# A nanobody against a DUF952 protein

How can one binder cover a surface that mixes greasy side chains, charges of both signs and the polar backbone of a strand? That is the problem posed by this site on a DUF952 domain-containing protein from Myxococcales. All structures and binding effects here are model predictions, not experimental findings.

Target sequence: MIYKICSVEDWLACQRDGRLPWSADDRRDAFIHLSAPHQLRGTVAKHFLGRDELMLLEVDPERLPQGALRWEVSRGGDRFPHLHADLPREAVVRAQAAPLGPDGVPRLPFGPPESPGELV

Starting nanobody: QVQLQESGGGLVQAGGSLKLSCTASGLTGPPYFMGWFRQIARKKREFVASIIVSSGRTNYLDSVKGRFIISRDDAKNTLYLQMNSLKPEDTAVYYCAALVLTPRGGEIDDDDYWGQGTQVTVSS

Folding the sequences together gives this model.
Amino acid sequence: MIYKICSVEDWLACQRDGRLPWSADDRRDAFIHLSAPHQLRGTVAKHFLGRDELMLLEVDPERLPQGALRWEVSRGGDRFPHLHADLPREAVVRAQAAPLGPDGVPRLPFGPPESPGELV
Amino acid sequence: QVQLQESGGGLVQAGGSLKLSCTASGLTGPPYFMGWFRQIARKKREFVASIIVSSGRTNYLDSVKGRFIISRDDAKNTLYLQMNSLKPEDTAVYYCAALVLTPRGGEIDDDDYWGQGTQVTVSS
Repeated sequence: MIYKICSVEDWLACQRDGRLPWSADDRRDAFIHLSAPHQLRGTVAKHFLGRDELMLLEVDPERLPQGALRWEVSRGGDRFPHLHADLPREAVVRAQAAPLGPDGVPRLPFGPPESPGELV
Repeated sequence: QVQLQESGGGLVQAGGSLKLSCTASGLTGPPYFMGWFRQIARKKREFVASIIVSSGRTNYLDSVKGRFIISRDDAKNTLYLQMNSLKPEDTAVYYCAALVLTPRGGEIDDDDYWGQGTQVTVSS
């Protein structure tokens, strides 16, 4: 599974229109930014601190348009999943809000299940 | 049953004002997010304004900033949109929406609710 962090308003529009609106960053770069499980916490820390109105979407890559998902080198030399198509509603298998915690960090309502260094 | 009911739409001259209301009934607790969306015929539904209920933090579509004011009366479970300096391009059906959180580890998705919409028509 791969992940998208978006606004609540974009998620609500997705449910009505059948596809997720592109963020300003997605439009600028001409693809939809997604995160692998190991990249998700880094994405939150780099781009989403202090943000309210966020949703975490769990995306099934097998439900994306064939050939549209590309793993491309980005910041830090890691490969990030970039979707070169609209993200269809049916590819989203789980969606929940990520309310801002008292420490100013969005609380992920669910996360990657495995990690050798994961506490508890 | 959760129901959202909009009111306050109508016909108004350009430069005029309207105040929309959205009354929620049947909620089992306060929503996390409430907002207004609008739809011009045959176009996608467009975000207009929102409020996070616990913090009072608001967000607006750029084209309505400074003209529209979102607010909420917690005691009445009513969301408002004060629309000032209305333009013909603000003509749309306006929808109220709410998102209610599920407990972590409970439901798969949070619950979202929508009203039936209220027509706003701005004539030149």

Numbering runs sequentially along each chain rather than following an antibody scheme, and residues are the nanobody's unless marked as the target's. Each candidate is compared with the parent sequence, the best design so far.

## CDR3 and the target's strands

The first candidate has alanine in place of Leu99 and tyrosine in place of Asp109, and is far less likely to bind, by the model. In the parent, Leu99 rests against target Val8 and Met55, while Asp109 hydrogen-bonds to the backbone of target Ala95. The candidate has no reliable pose. Lost hydrophobic packing or the added ring could be responsible.

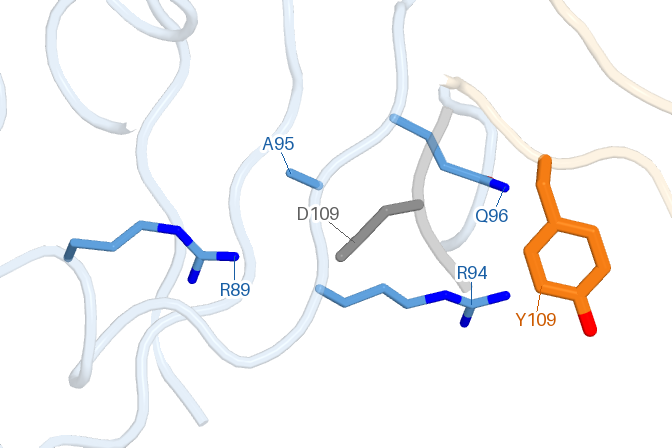
Tyrosine in place of Asp109, overlaid on the parent's pose near target Arg89 and Ala95, with the old side chain gray, the new orange and target residues blue. Throughout, dashed lines are the polar contacts of just the one model drawn; a bond that most other predictions lack is treated as absent in the text.

With histidine in place of Leu99, aspartate in place of Ile108 and asparagine in place of Asp110, predicted affinity is much lower. Ile108 and Asp110 normally hydrogen-bond along target Ala95 to Ala97, but the model now finds no convincing arrangement. Polar histidine may suit the Val8 and Met55 patch poorly, though no swap is isolated.

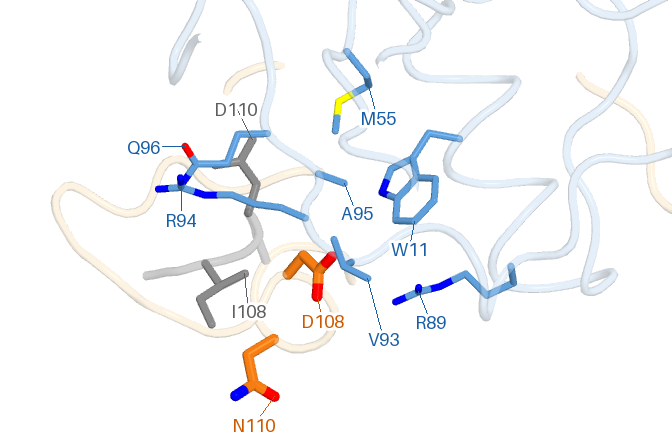
Aspartate in place of Ile108 and asparagine in place of Asp110, overlaid on the parent's pose near target Arg94 to Gln96.

## The acidic loop and its surroundings

Lysine in place of Arg57, glutamine in place of Asn59 and aspartate in place of Ile108 are together predicted to stabilize the complex greatly. Position 57 goes from a salt bridge with target Asp52 to simple packing, and position 59 trades a hydrogen bond to target Glu9 for contact with target Glu53. Asp108 keeps the backbone bond to target Gln96. These contacts hardly explain the gain, although Asp109 also acquires a salt bridge to target Arg89. All three swaps enter the parent sequence.

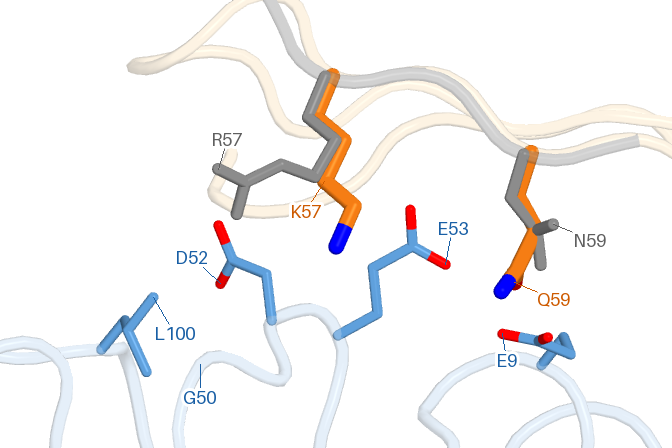
Lysine in place of Arg57 and glutamine in place of Asn59, with target Glu9, Asp52 and Glu53.

Tyrosine in place of Phe33 and glutamate in place of Asp109 leave predicted binding sharply reduced. Phe33 lies against target Val8, Glu9 and Leu12, and Asp109 pairs with target Arg89. The candidate's placement is uncertain, perhaps because the hydroxyl disturbs the packing or the longer acid fits poorly.

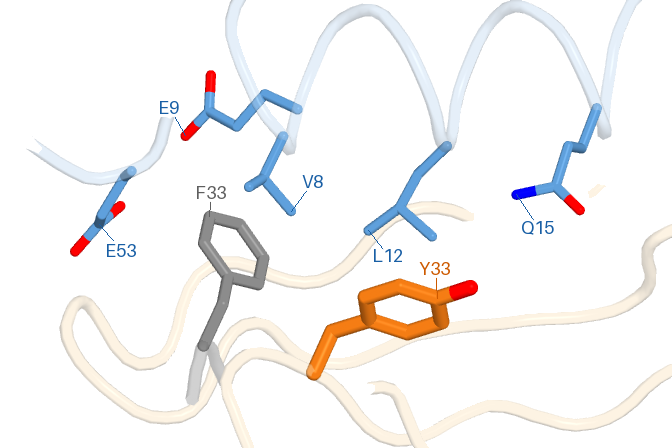
Tyrosine in place of Phe33, with target Val8, Glu9 and Leu12.

A candidate with asparagine in place of Ser50 and tyrosine in place of Asp110 is far inferior by the score. Ser50 hydrogen-bonds to target Glu53, and Asp110 to the backbone of target Ala95 and Ala97. No dependable pose remains, and both replacements may be too large for these close polar contacts.

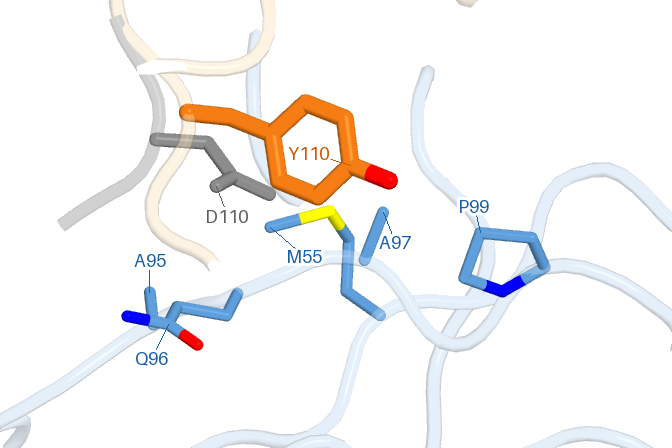
Tyrosine in place of Asp110, overlaid on the parent's pose near target Ala95 to Ala97.

Methionine in place of Tyr32, leucine in place of Ile52 and alanine in place of Arg104 are predicted to destabilize the complex severely. In the parent, Tyr32 bonds to target Asp52 and covers target Ala97 and Pro99, while Ile52 meets target Glu53. Arg104 lies along target Gln96 and Pro109 and bonds to target Ala97's backbone, a reach alanine lacks. Without a trustworthy pose, the cause stays open.

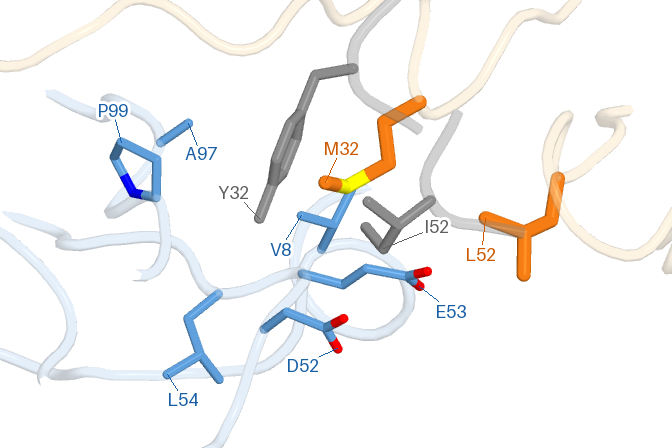
Methionine in place of Tyr32 and leucine in place of Ile52, with target Asp52, Glu53, Ala97 and Pro99.

## The CDR3 tip and the helix face

With lysine in place of Gly105 and alanine in place of Gly106, predicted affinity is far lower. Gly105's backbone bond to target Pro109 disappears, and the lysine finds no lasting partner. Position 106 shifts its backbone bond from target Arg94 to Gln96. A new salt bridge from Lys57 to target Glu53 does not compensate. The loop may need backbone angles that glycine adopts most easily.

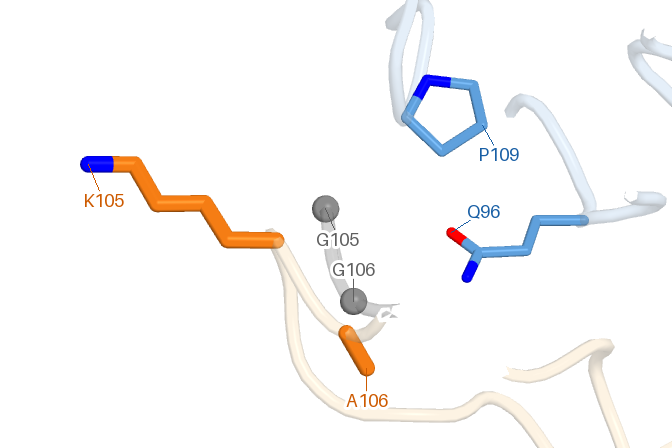
Lysine in place of Gly105 and alanine in place of Gly106, with target Gln96 and Pro109.

Tryptophan in place of Phe33 and glycine in place of Arg104 make the nanobody much less likely to bind, by the model. It cannot be positioned with confidence. The larger ring may crowd target Val8 and Leu12, while glycine leaves no side chain to lie against target Gln96 and Pro109.

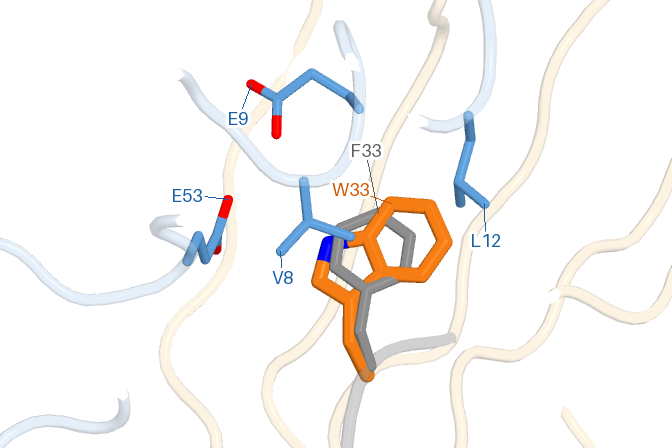
Tryptophan in place of Phe33, overlaid on the parent's pose near target Val8, Glu9 and Leu12.

For phenylalanine in place of Ser50, glycine in place of Ala97 and leucine in place of Arg104, predicted binding is greatly reduced. The nanobody's Ala97 only grazes target Leu12, but the other swaps remove side chains able to hydrogen-bond to target Glu53 and Ala97. That may be why no clear pose emerges.

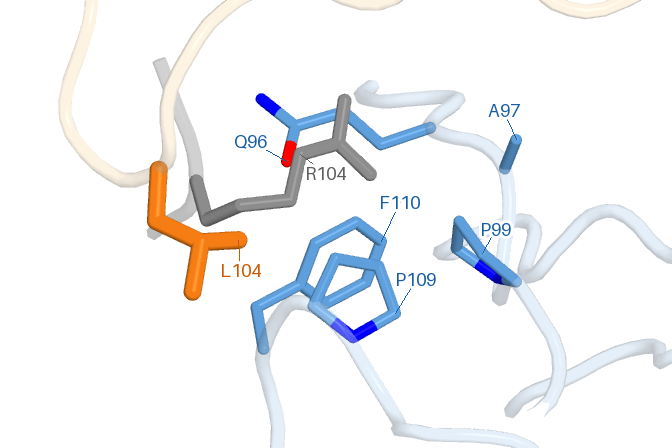
Leucine in place of Arg104, overlaid on the parent's pose near target Gln96, Ala97 and Pro109.

Phenylalanine in place of Ile52, threonine in place of Ser55 and lysine in place of Leu101 yield a candidate far inferior by the score. Ile52 sits against target Glu53, whereas Ser55 merely brushes target Asp52, and Leu101 target Ala97 and Pro99. These modest contacts do not explain why the pose becomes unreliable.

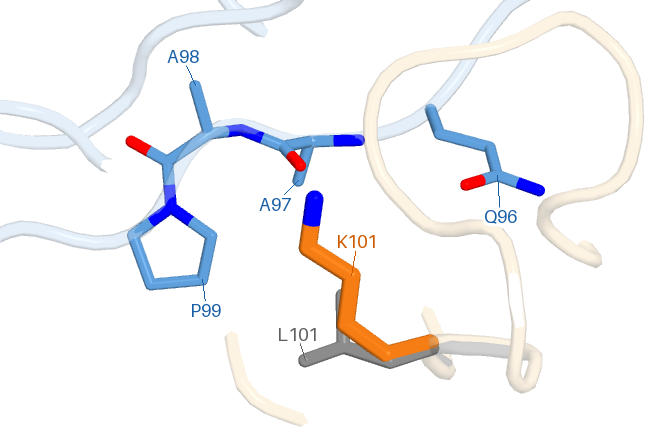
Lysine in place of Leu101, overlaid on the parent's pose near target Ala97 and Pro99.

Asparagine in place of Leu101 and lysine in place of Arg104 are predicted to destabilize the complex markedly. The binding geometry is unresolved. Lysine keeps the charge but lacks arginine's flat guanidinium group, which may matter beside target Gln96 and Pro109. Alternatively, nonpolar Leu101 may support the loop.

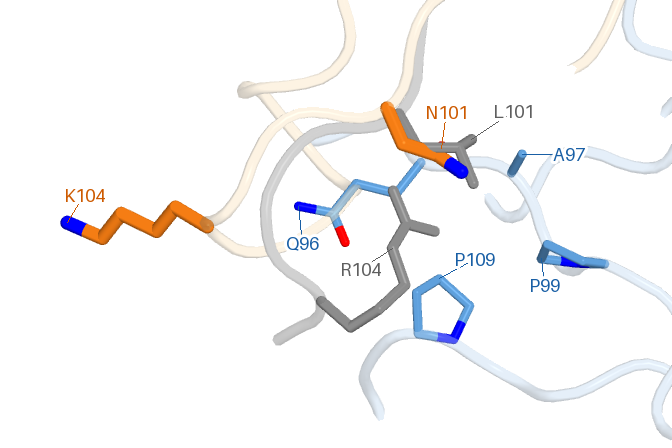
Asparagine in place of Leu101 and lysine in place of Arg104, overlaid on the parent's pose near target Gln96, Pro99 and Pro109.

Predicted affinity is much lower with leucine in place of Phe33, arginine in place of Ser50 and isoleucine in place of Gly105. No credible pose results. Leucine offers the target helix less surface, arginine may not fit where serine meets target Glu53, and isoleucine could strain the backbone bonded to target Pro109.

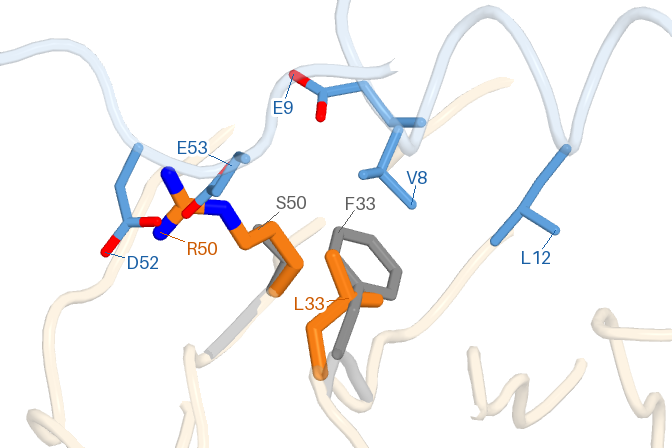
Leucine in place of Phe33 and arginine in place of Ser50, overlaid on the parent's pose near target Val8, Leu12 and Glu53.

## Around the rim of the site

With arginine in place of Ser55 and glutamine in place of Asp109, predicted binding is essentially unchanged. Arg55 turns a glancing contact into a salt bridge with target Asp52. Gln109 holds target Arg89 by a hydrogen bond instead of a salt bridge, and gives up the bond to target Ala95. Tyr32's bond to target Asp52 and Asp108's to target Gln96 also vanish. Gains and losses may cancel, and the parent stays.

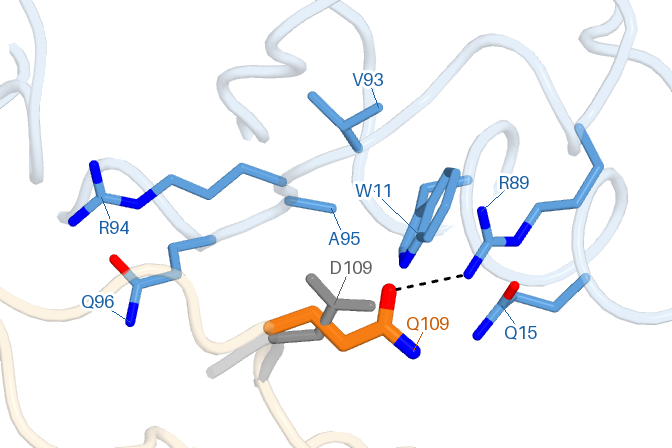
Glutamine in place of Asp109, with target Arg89 and Ala95.

Tryptophan in place of Phe33, now with asparagine in place of Lys57, leaves the candidate far less likely to bind, by the model. Its pose is indeterminate. The repeat casts suspicion on tryptophan against the target helix, but asparagine also removes a positive charge beside target Asp52.

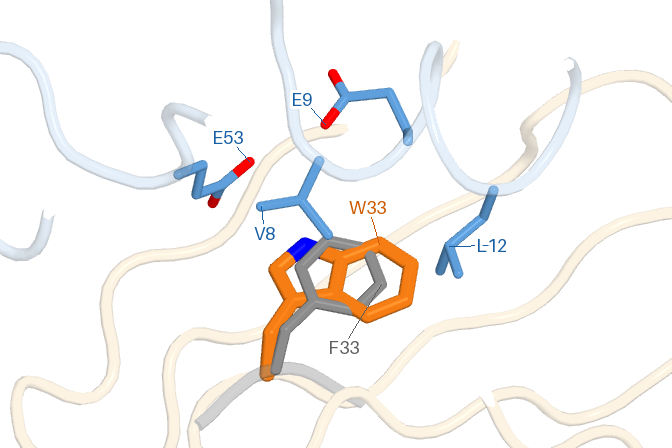
Tryptophan in place of Phe33, overlaid on the parent's pose beside target Val8 and Leu12.

Phenylalanine in place of Tyr32 and serine in place of Gln59 give a candidate that is superior by the score. The ring still covers target Ala97 and Pro99 but no longer bonds to target Asp52, which now forms a salt bridge with Lys57. Ser59 makes no persistent target contact, and Thr102 loses its bond to target Gln96. Removing the hydroxyl may free the acid for lysine, though neither swap is tested alone. Both are carried forward.

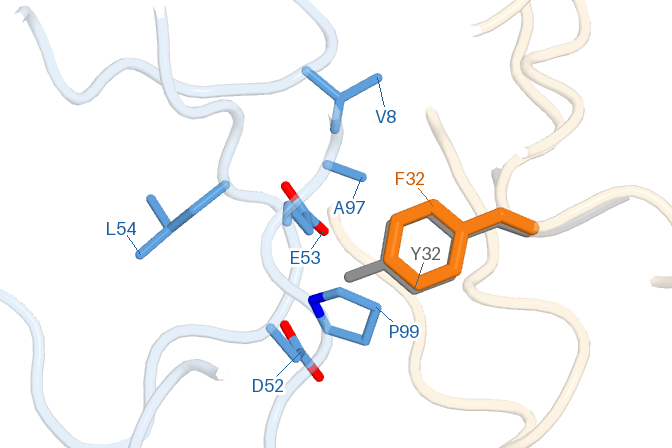
Phenylalanine in place of Tyr32, with target Asp52, Ala97 and Pro99.

With histidine in place of Pro103 and tyrosine in place of Asp109, predicted affinity is far lower. Pro103's backbone bonds to target Gln96, and Asp109 engages target Arg89 and Ala95. The model cannot settle on a pose, possibly because the loop loses proline's rigidity or cannot accommodate the tyrosine.

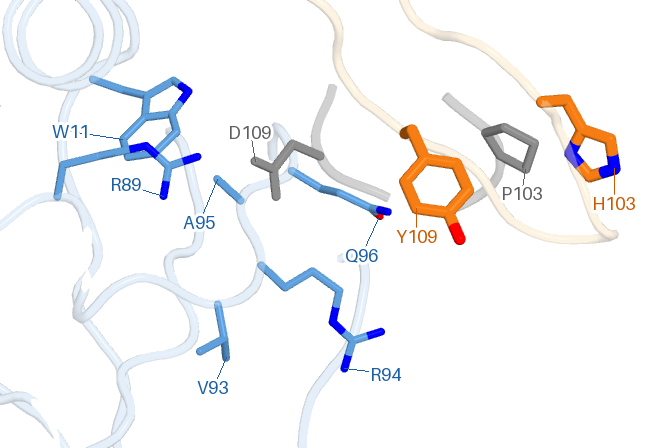
Histidine in place of Pro103 and tyrosine in place of Asp109, overlaid on the parent's pose near target Arg89, Ala95 and Gln96.

## What this target wants from a binder

The best design carries Phe32, Lys57, Ser59 and Asp108. Its predicted binding is greatly improved over the start, and its interface is modelled with confidence.

Final nanobody: QVQLQESGGGLVQAGGSLKLSCTASGLTGPPFFMGWFRQIARKKREFVASIIVSSGKTSYLDSVKGRFIISRDDAKNTLYLQMNSLKPEDTAVYYCAALVLTPRGGEDDDDDYWGQGTQVTVSS

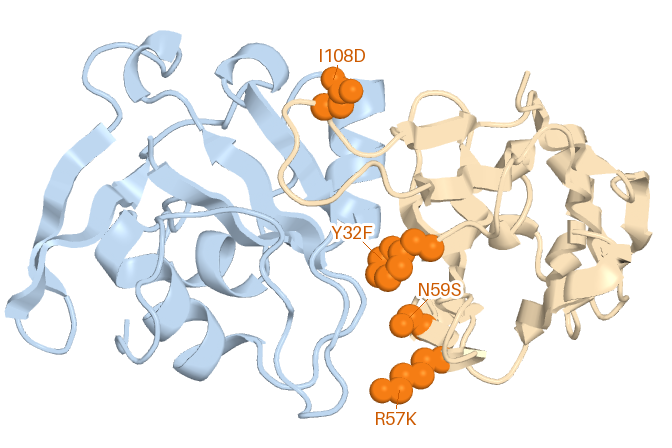
The final complex, with the target pale blue, the nanobody pale orange and side chains that differ from the start as orange spheres.

The predictions favor nonpolar packing from Phe33, Phe37, Leu99 and Trp114 around target Val8, Leu12 and Met55, and from Phe32 over target Ala97 and Pro99. They favor a CDR3 that hydrogen-bonds along target Arg94 to Ala97, with Pro103, Arg104, glycines at 105 and 106, and aspartates at 108 to 110. Lys57 supplies a positive charge for target Asp52, and Asp109 a negative one for target Arg89, although glutamine there is tolerated alongside Arg55.

The modelled results argue against replacing Phe33, Leu99 or Arg104, enlarging Ser50 or the glycines, and putting tyrosine at 109 or 110. Because every candidate combines swaps, these preferences remain inferences rather than verdicts on single residues.